# A minibinder for a MarR family regulator

Our target is a MarR family winged helix-turn-helix transcriptional regulator from Ruegeria.

Target sequence: MTPTKEETDLWIALNLSHRRVHREMEHALASAGLPPLKWYDVLWAIEMAGAGGVRASKLKDWLLFEQSSLSRVLRSLIERGLVSESVCDVDKRAKTLKVTTEGAELRLKMWRIYGEQIHLHMKKVTDIESSGALLHALRSLLTQDEPIIRGSEK

Starting binder: MPFFLYLMSKKERLELLERYFESTYPELYEKLEDILEESGDLEEAQEMLEEAAEEYDSDMAWLMSEYIALAWERSSDDDDDD

Backbone model:
């Protein structure tokens, strides 16, 4: 069982378009003196955990980062006062992460460039009459097509 | 973008968004609940949301729209399980 030419063409187009667009987005942020997109993702996830904060272990489960990469980003965010860290009284090794006012402000500043980049690159795709069908097709890669009943919950 | 939301179930996603809005933006949360209660369908809810979202940055506005869609789907389907 080998991939068809069409399947291979789609795989190549998906990977190259993502890599190119992502690189251009990173360059736009760097040109404005702003940190890479990994910082945006971590800041937003911590902010969305709300006033109670989030454990680093839960954050790892949420994000697709390698453990060492997440640790480096978190250390940088904490050192710069963008994320605060507190120790749980019950378990001294458990640490709760919260976004600071400065962290939330940085995320918003990054969004003004990042959001503009999403618009710049995605507009020519959404201008295509069949873009809704494309979106549906891409979303199918996020779910299994096989008859698997959703495990233990639904 | 909060890509991680799409790595969790719709139920988990809705619960996280409810806690976030309720704890961090309680006045906004009340307005979102009012929109859900007052609208007759999802299209109307999203239209009412557009006006409420004008004072927020566009990724917050997108998150509000995601919440409304999830909350509307939950009330219509009631397909929640443990």
């Amino acid at each position: 069982m080998t991939p068809t030419k069409e399947e291979t063409d789609l795989w190549i187009a998906l990977n190259l378009s993502h890599r190119r667009v992502h690189r251009e987005m990173e360059h736009a942020l760097a040109s404005a003196g702003l940190p890479p997109l990994k910082w945006y993702d971590v800041l937003w996830a911590i902010e969305m955990a709300g006033a109670g904060g989030v454990r680093a272990s839960k954050l790892k489960d949420w994000l697709l980062f390698e453990q060492s990469s997440l640790s480096r980003v978190l250390r940088s965010l904490i050192e710069r006062g963008l994320v605060s860290e507190s120790v749980c009284d019950v378990d001294k090794r458990a640490k709760t992460l919260k976004v600071t006012t400065e962290g939330a402000e940085l995320r918003l500043k990054m969004w003004r460039i990042y959001g503009e980049q999403i618009h710049l690159h995605m507009k020519k795709v959404t201008d295509i009459e069949s873009s809704g069908a494309l979106l549906h097709a891409l979303r199918s890669l996020l779910t299994q097509d096989e008859p698997i009943i959703r495990g233990s919950e639904k | 973008m909060p890509f991680f939301l799409y790595l969790m179930s719709k139920k988990e996603r809705l619960e996280l968004l409810e806690r976030y809005f309720e704890s961090t933006y309680p006045e906004l949360y009340e307005k979102l609940e009012d929109i859900l209660e007052e609208s007759g369908d999802l299209e109307e809810a999203q239209e009412m949301l557009e006006e409420a979202a004008e004072e927020y940055d566009s990724d917050m506005a997108w998150l509000m729209s995601e919440y409304i869609a999830l909350a509307w789907e939950r009330s219509s389907d009631d397909d929640d399980d443990d």

Nothing here is measured: every structure and binding effect is a computational prediction.

## Y20R/D81W

Basically, Y20R/D81W pushes predicted binding downward from our first baseline, the starting binder. Y20, in the binder's second helix, lies against target E47 and M48 and hydrogen-bonds to E47. Arginine keeps both neighbors and forms a salt bridge with E47, but perhaps cannot replace a broad aromatic face. Elsewhere, binder L5 loses target M48, and binder M1 replaces D59 in bonding to target Y40. Tail position 81 makes no lasting contact either way.

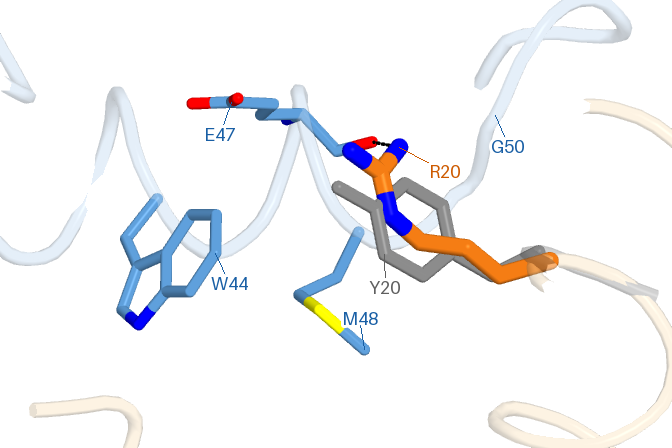
Y20R near target W44, E47, M48 and G50, with the old side chain gray, the new one orange and the target's residues blue. Only one of the repeated predictions is pictured each time, with dashes for its possible hydrogen bonds; only those that persist from model to model count as bonds in the text.

## Y20V/D82Y

If Y20V/D82Y is engineered into this binder, we expect a far looser partner for the target. The complex cannot be modelled reliably. Binder D82 has no stable contact to lose, so suspicion falls on valine, probably too short to cover target E47 and M48.

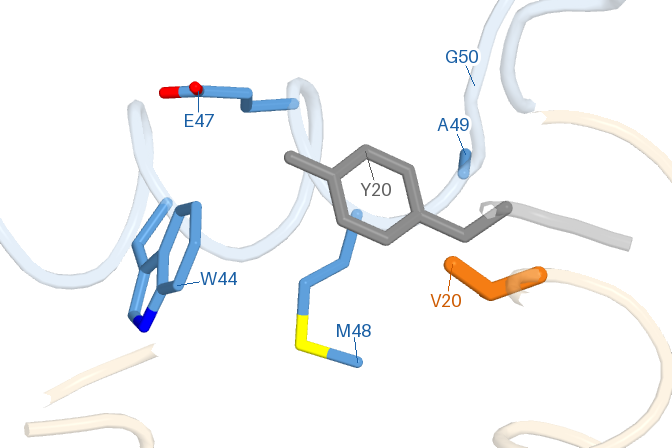
Y20V beside target W44, E47, M48, A49 and G50.

## M1A/D59L

A flag on M1A/D59L: possible affinity loss, by prediction. Binder M1 nestles against target W111, Y114 and I118; alanine reaches only Y114. In the fifth helix, D59 hydrogen-bonds to target Y40 and pairs with R107. Leucine keeps contact with target W111 and adds W44, but can make neither polar interaction. Either substitution could be responsible.

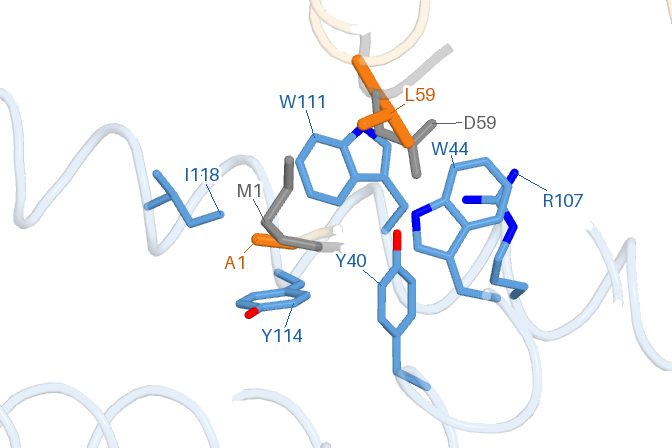
M1A/D59L among target Y40, W44, R107, W111, Y114 and I118.

## L5Q/Y20G

L5Q/Y20G pushes predicted binding sharply downward, leaving no trustworthy arrangement of the chains. In the baseline, binder L5 and Y20 both touch target M48. Making one polar and stripping the other of its side chain plausibly uncovers that methionine, and glycine may also weaken the helix.

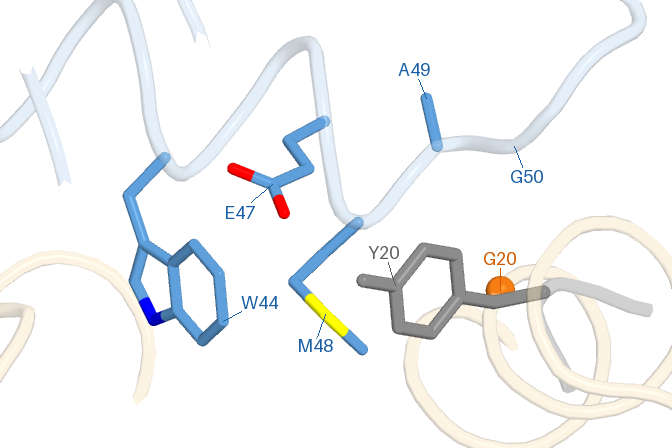
Y20G with target W44, E47, M48, A49 and G50.

## L17D/L63K

Build in L17D/L63K, and the target should find a much looser partner; the model cannot place it with confidence. Binder L17 grazes target M48, while binder L63 rests against W44 and M48. Both substitutions bring charge to a greasy surface, where shedding water is likely costly.

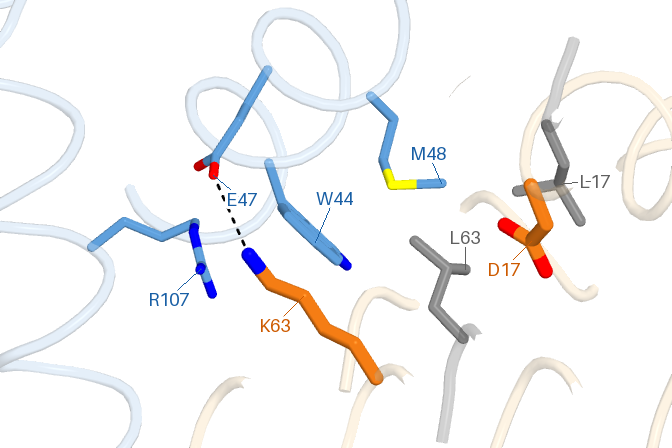
L17D/L63K near target W44, E47, M48 and R107.

## S9I/L16K

S9I/L16K raises a flag for a large predicted affinity loss, with no dependable docking. Binder S9 sits in a loop without steady contacts, but L16 meets target M48 and W62. A charged lysine against those hydrophobic side chains is the likelier problem.

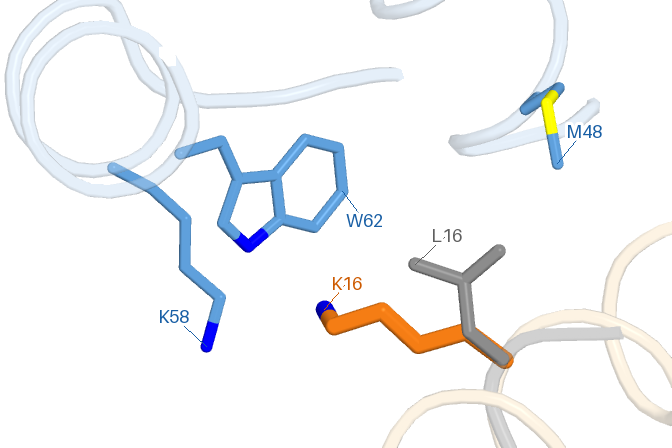
L16K, laid onto the earlier design's pose, with target M48, K58 and W62.

## M1N/D81E

Basically, M1N/D81E moves computed binding downward. Asparagine retains target W111 and bonds to Y40 through its own backbone, but gives up methionine's contacts with Y114 and I118, and the binder shifts. Position 81 stays uninvolved. As with alanine, a shorter first residue may cover this patch less well.

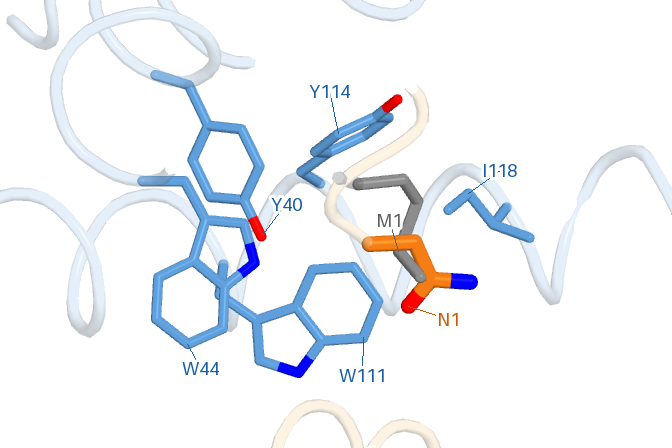
M1N among target Y40, W44, W111, Y114 and I118.

## R19N/T24L

If we introduce R19N/T24L, the target is predicted to find a tighter partner. Binder R19 has no steady contact, whereas asparagine hydrogen-bonds to the backbone of target A49. Leucine settles against target G50 and A51, which threonine only brushes. Binder S23 now bonds to A51's backbone, and Y20 gains target W44 while losing its hydrogen bond to E47. The second helix seems better seated, though we cannot divide the credit. This becomes our baseline.

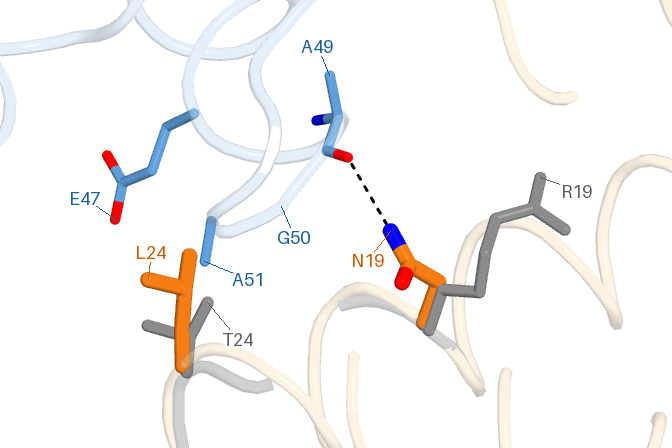
R19N/T24L beside target E47, A49, G50 and A51.

## S23Y/L63Q

A flag on S23Y/L63Q: a possible steep drop in predicted affinity, and no credible model of the complex. Tyrosine may be too bulky where binder S23 bonds to target A51. Glutamine, like lysine earlier, replaces binder L63 with a polar group beside target W44 and M48.

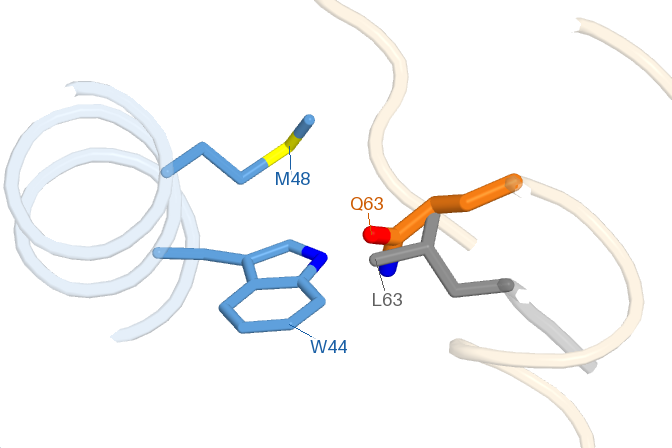
L63Q next to target W44 and M48.

## L5V/Y6A

L5V/Y6A sends predicted binding downward. In the first helix, valine only skims target M48, where leucine makes solid contact. Position 6 has no stable contact before or after, yet binder M1 loses target Y114 and I118. Trimming these side chains may loosen the whole N-terminal segment.

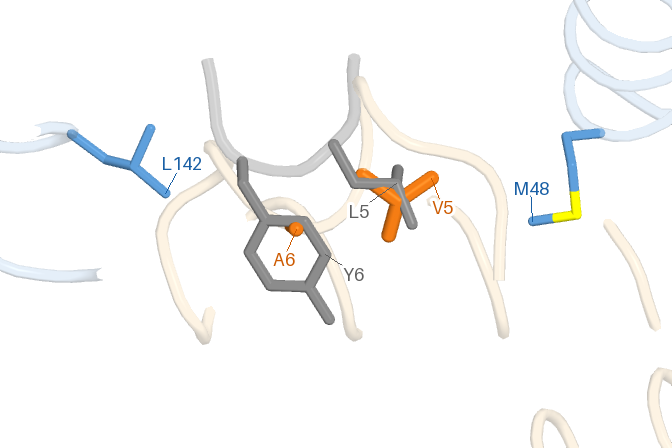
L5V/Y6A with target M48 and L142.

## Y20L/D57F

With Y20L/D57F engineered in, we expect a far looser partner, and the placement becomes uncertain. Binder Y20 spans target W44, E47 and M48, so hydrophobicity without the ring may be insufficient. But phenylalanine could also disturb the binder loop where D57 lightly touches target L108 and W111.

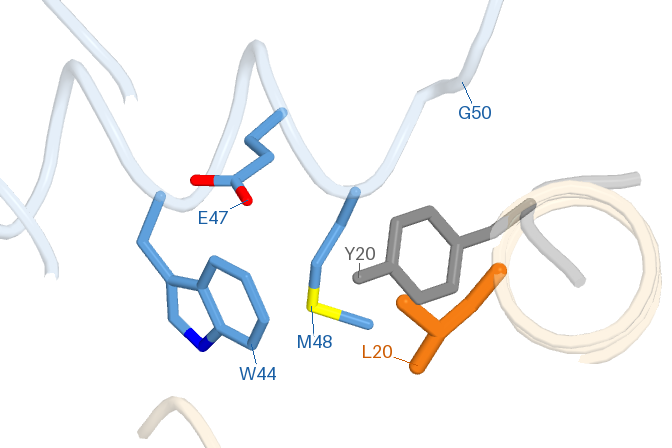
Y20L facing target W44, E47, M48 and G50.

## D59E/L63V

We flag D59E/L63V for a possible affinity gain in the prediction. Glutamate preserves aspartate's interactions with target Y40, R107 and W111, adds a hydrogen bond to W44, and lies against the Y40 and W44 rings. Valine keeps target M48 but releases W44, perhaps making room for the longer acid. Binder L17 and D57 settle onto target M48 and W111 respectively, although the first helix loses some contact. We carry both substitutions into the baseline.

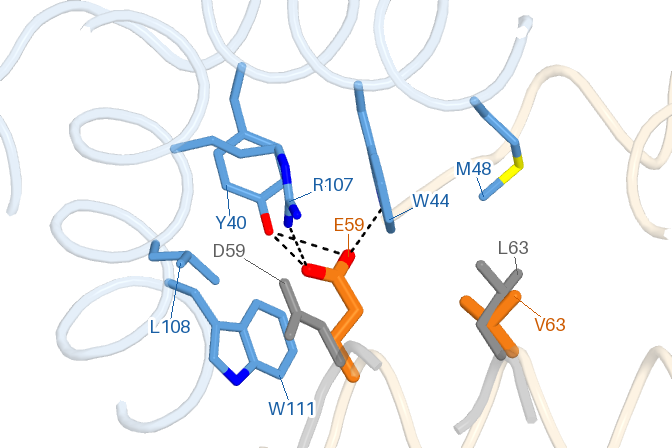
D59E/L63V among target Y40, W44, M48, R107, L108 and W111.

## Y20M/L24E

Basically, Y20M/L24E drives predicted binding far downward. Methionine holds target M48 but loses tyrosine's contacts with W44 and E47, and binder L16 slips off M48. Glutamate keeps leucine's contacts with target G50 and A51 and even bonds to A51's backbone. The missing ring may outweigh that bond, or the acid may be unwelcome near target E47.

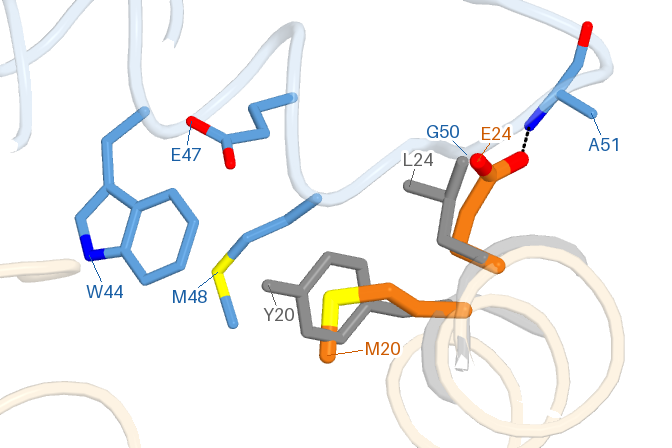
Y20M/L24E with target W44, E47, M48, G50 and A51.

## F3W/Y25R

If F3W/Y25R goes in, the target is expected to find a tighter partner. Binder F3 only grazes target D41 and Y114; tryptophan lies against D41 and the target's L63, and its ring NH can supply the new hydrogen bond to D41. Arginine loses Y25's faint touch on target E47. Binder F4 trades target W62 for W44 and L63, M1 loses target Y114, and Y20 regains its bond to E47. Tryptophan looks the likelier contributor, though it is never tested alone. This is our new baseline.

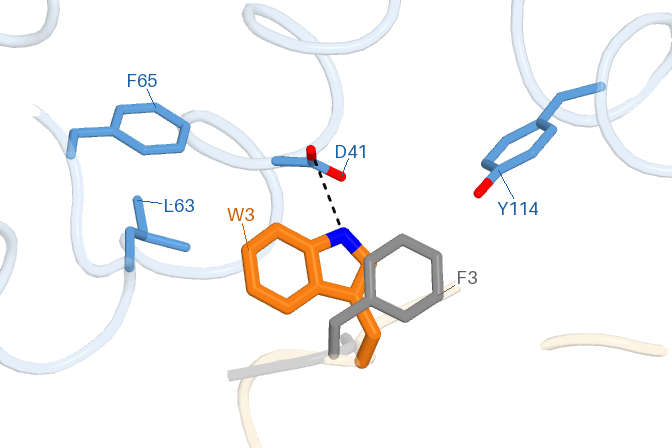
F3W near target D41, L63, F65 and Y114.

## L17I/D77G

The flag on L17I/D77G reads: probably little change in predicted affinity. Isoleucine touches target M48 more lightly than leucine, and binder position 77 has no steady contact either way. The L17 contact seems to tolerate some weakening. We keep the baseline.

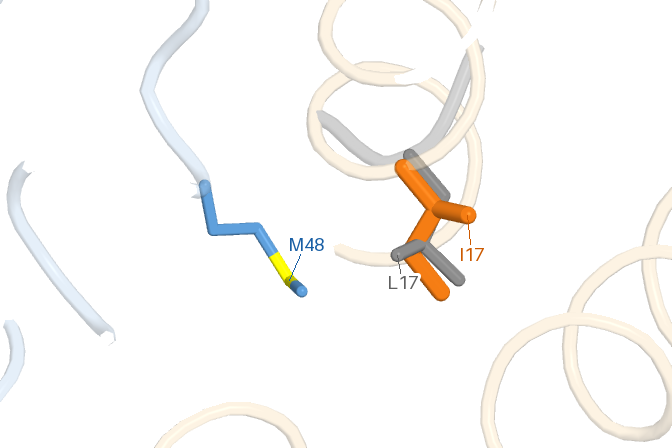
L17I beside target M48.

## L16M/D57L

L16M/D57L pushes computed binding steeply downward, with no reliable bound structure. Binder L16 fits against target M48 and W62, and D57 against W111. Both replacements are hydrophobic, so those contacts do not readily explain the loss. Leucine's shape may matter at 16, or aspartate may support the loop at 57.

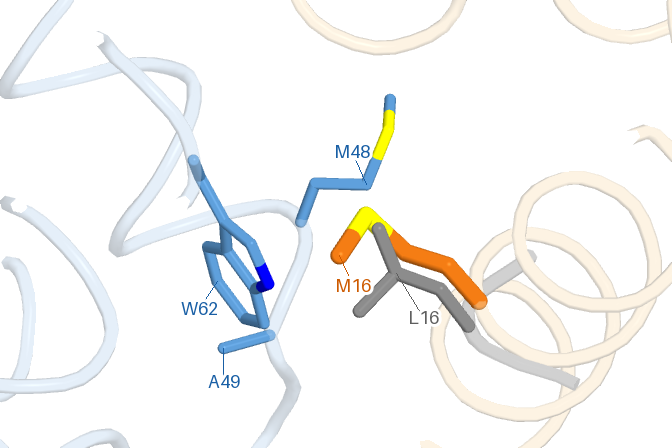
L16M with target M48, A49 and W62.

## What this target wants

The best design combines R19N/T24L, D59E/L63V and F3W/Y25R. It is predicted to bind far better than the starting binder, with a confidently modelled interface.

Final binder: MPWFLYLMSKKERLELLENYFESLRPELYEKLEDILEESGDLEEAQEMLEEAAEEYDSEMAWVMSEYIALAWERSSDDDDDD

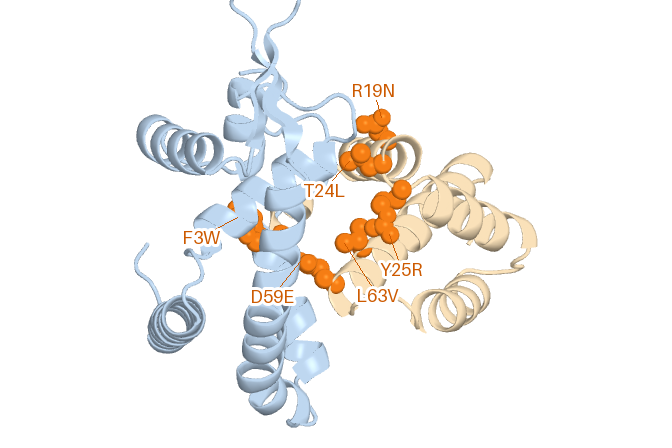
The final complex, target pale blue and binder pale orange, with side chains that differ from the start as orange spheres.

The predictions favor a hydrophobic collar around target M48 and neighboring W44 and W62, built from binder P2, F4, L5, L16, L17, Y20 and V63. They favor tyrosine at 20, since every design replacing it fares worse, along with leucine at 5 and 16 and methionine at 1, against target W111.

Around that collar, they favor well-placed hydrogen bonds: binder W3 to target D41, N19 and a small S23 to the backbone of target A49 and A51, and E59 to target Y40 and W44, with a salt bridge to R107. Leucine suits position 24, against target G50 and A51.

They argue against charged or polar residues at binder positions 5, 16, 17 and 63, bulk at 23, and hydrophobic replacements for the acids at 57 and 59. Because the substitutions come in pairs, each single-position preference remains an inference.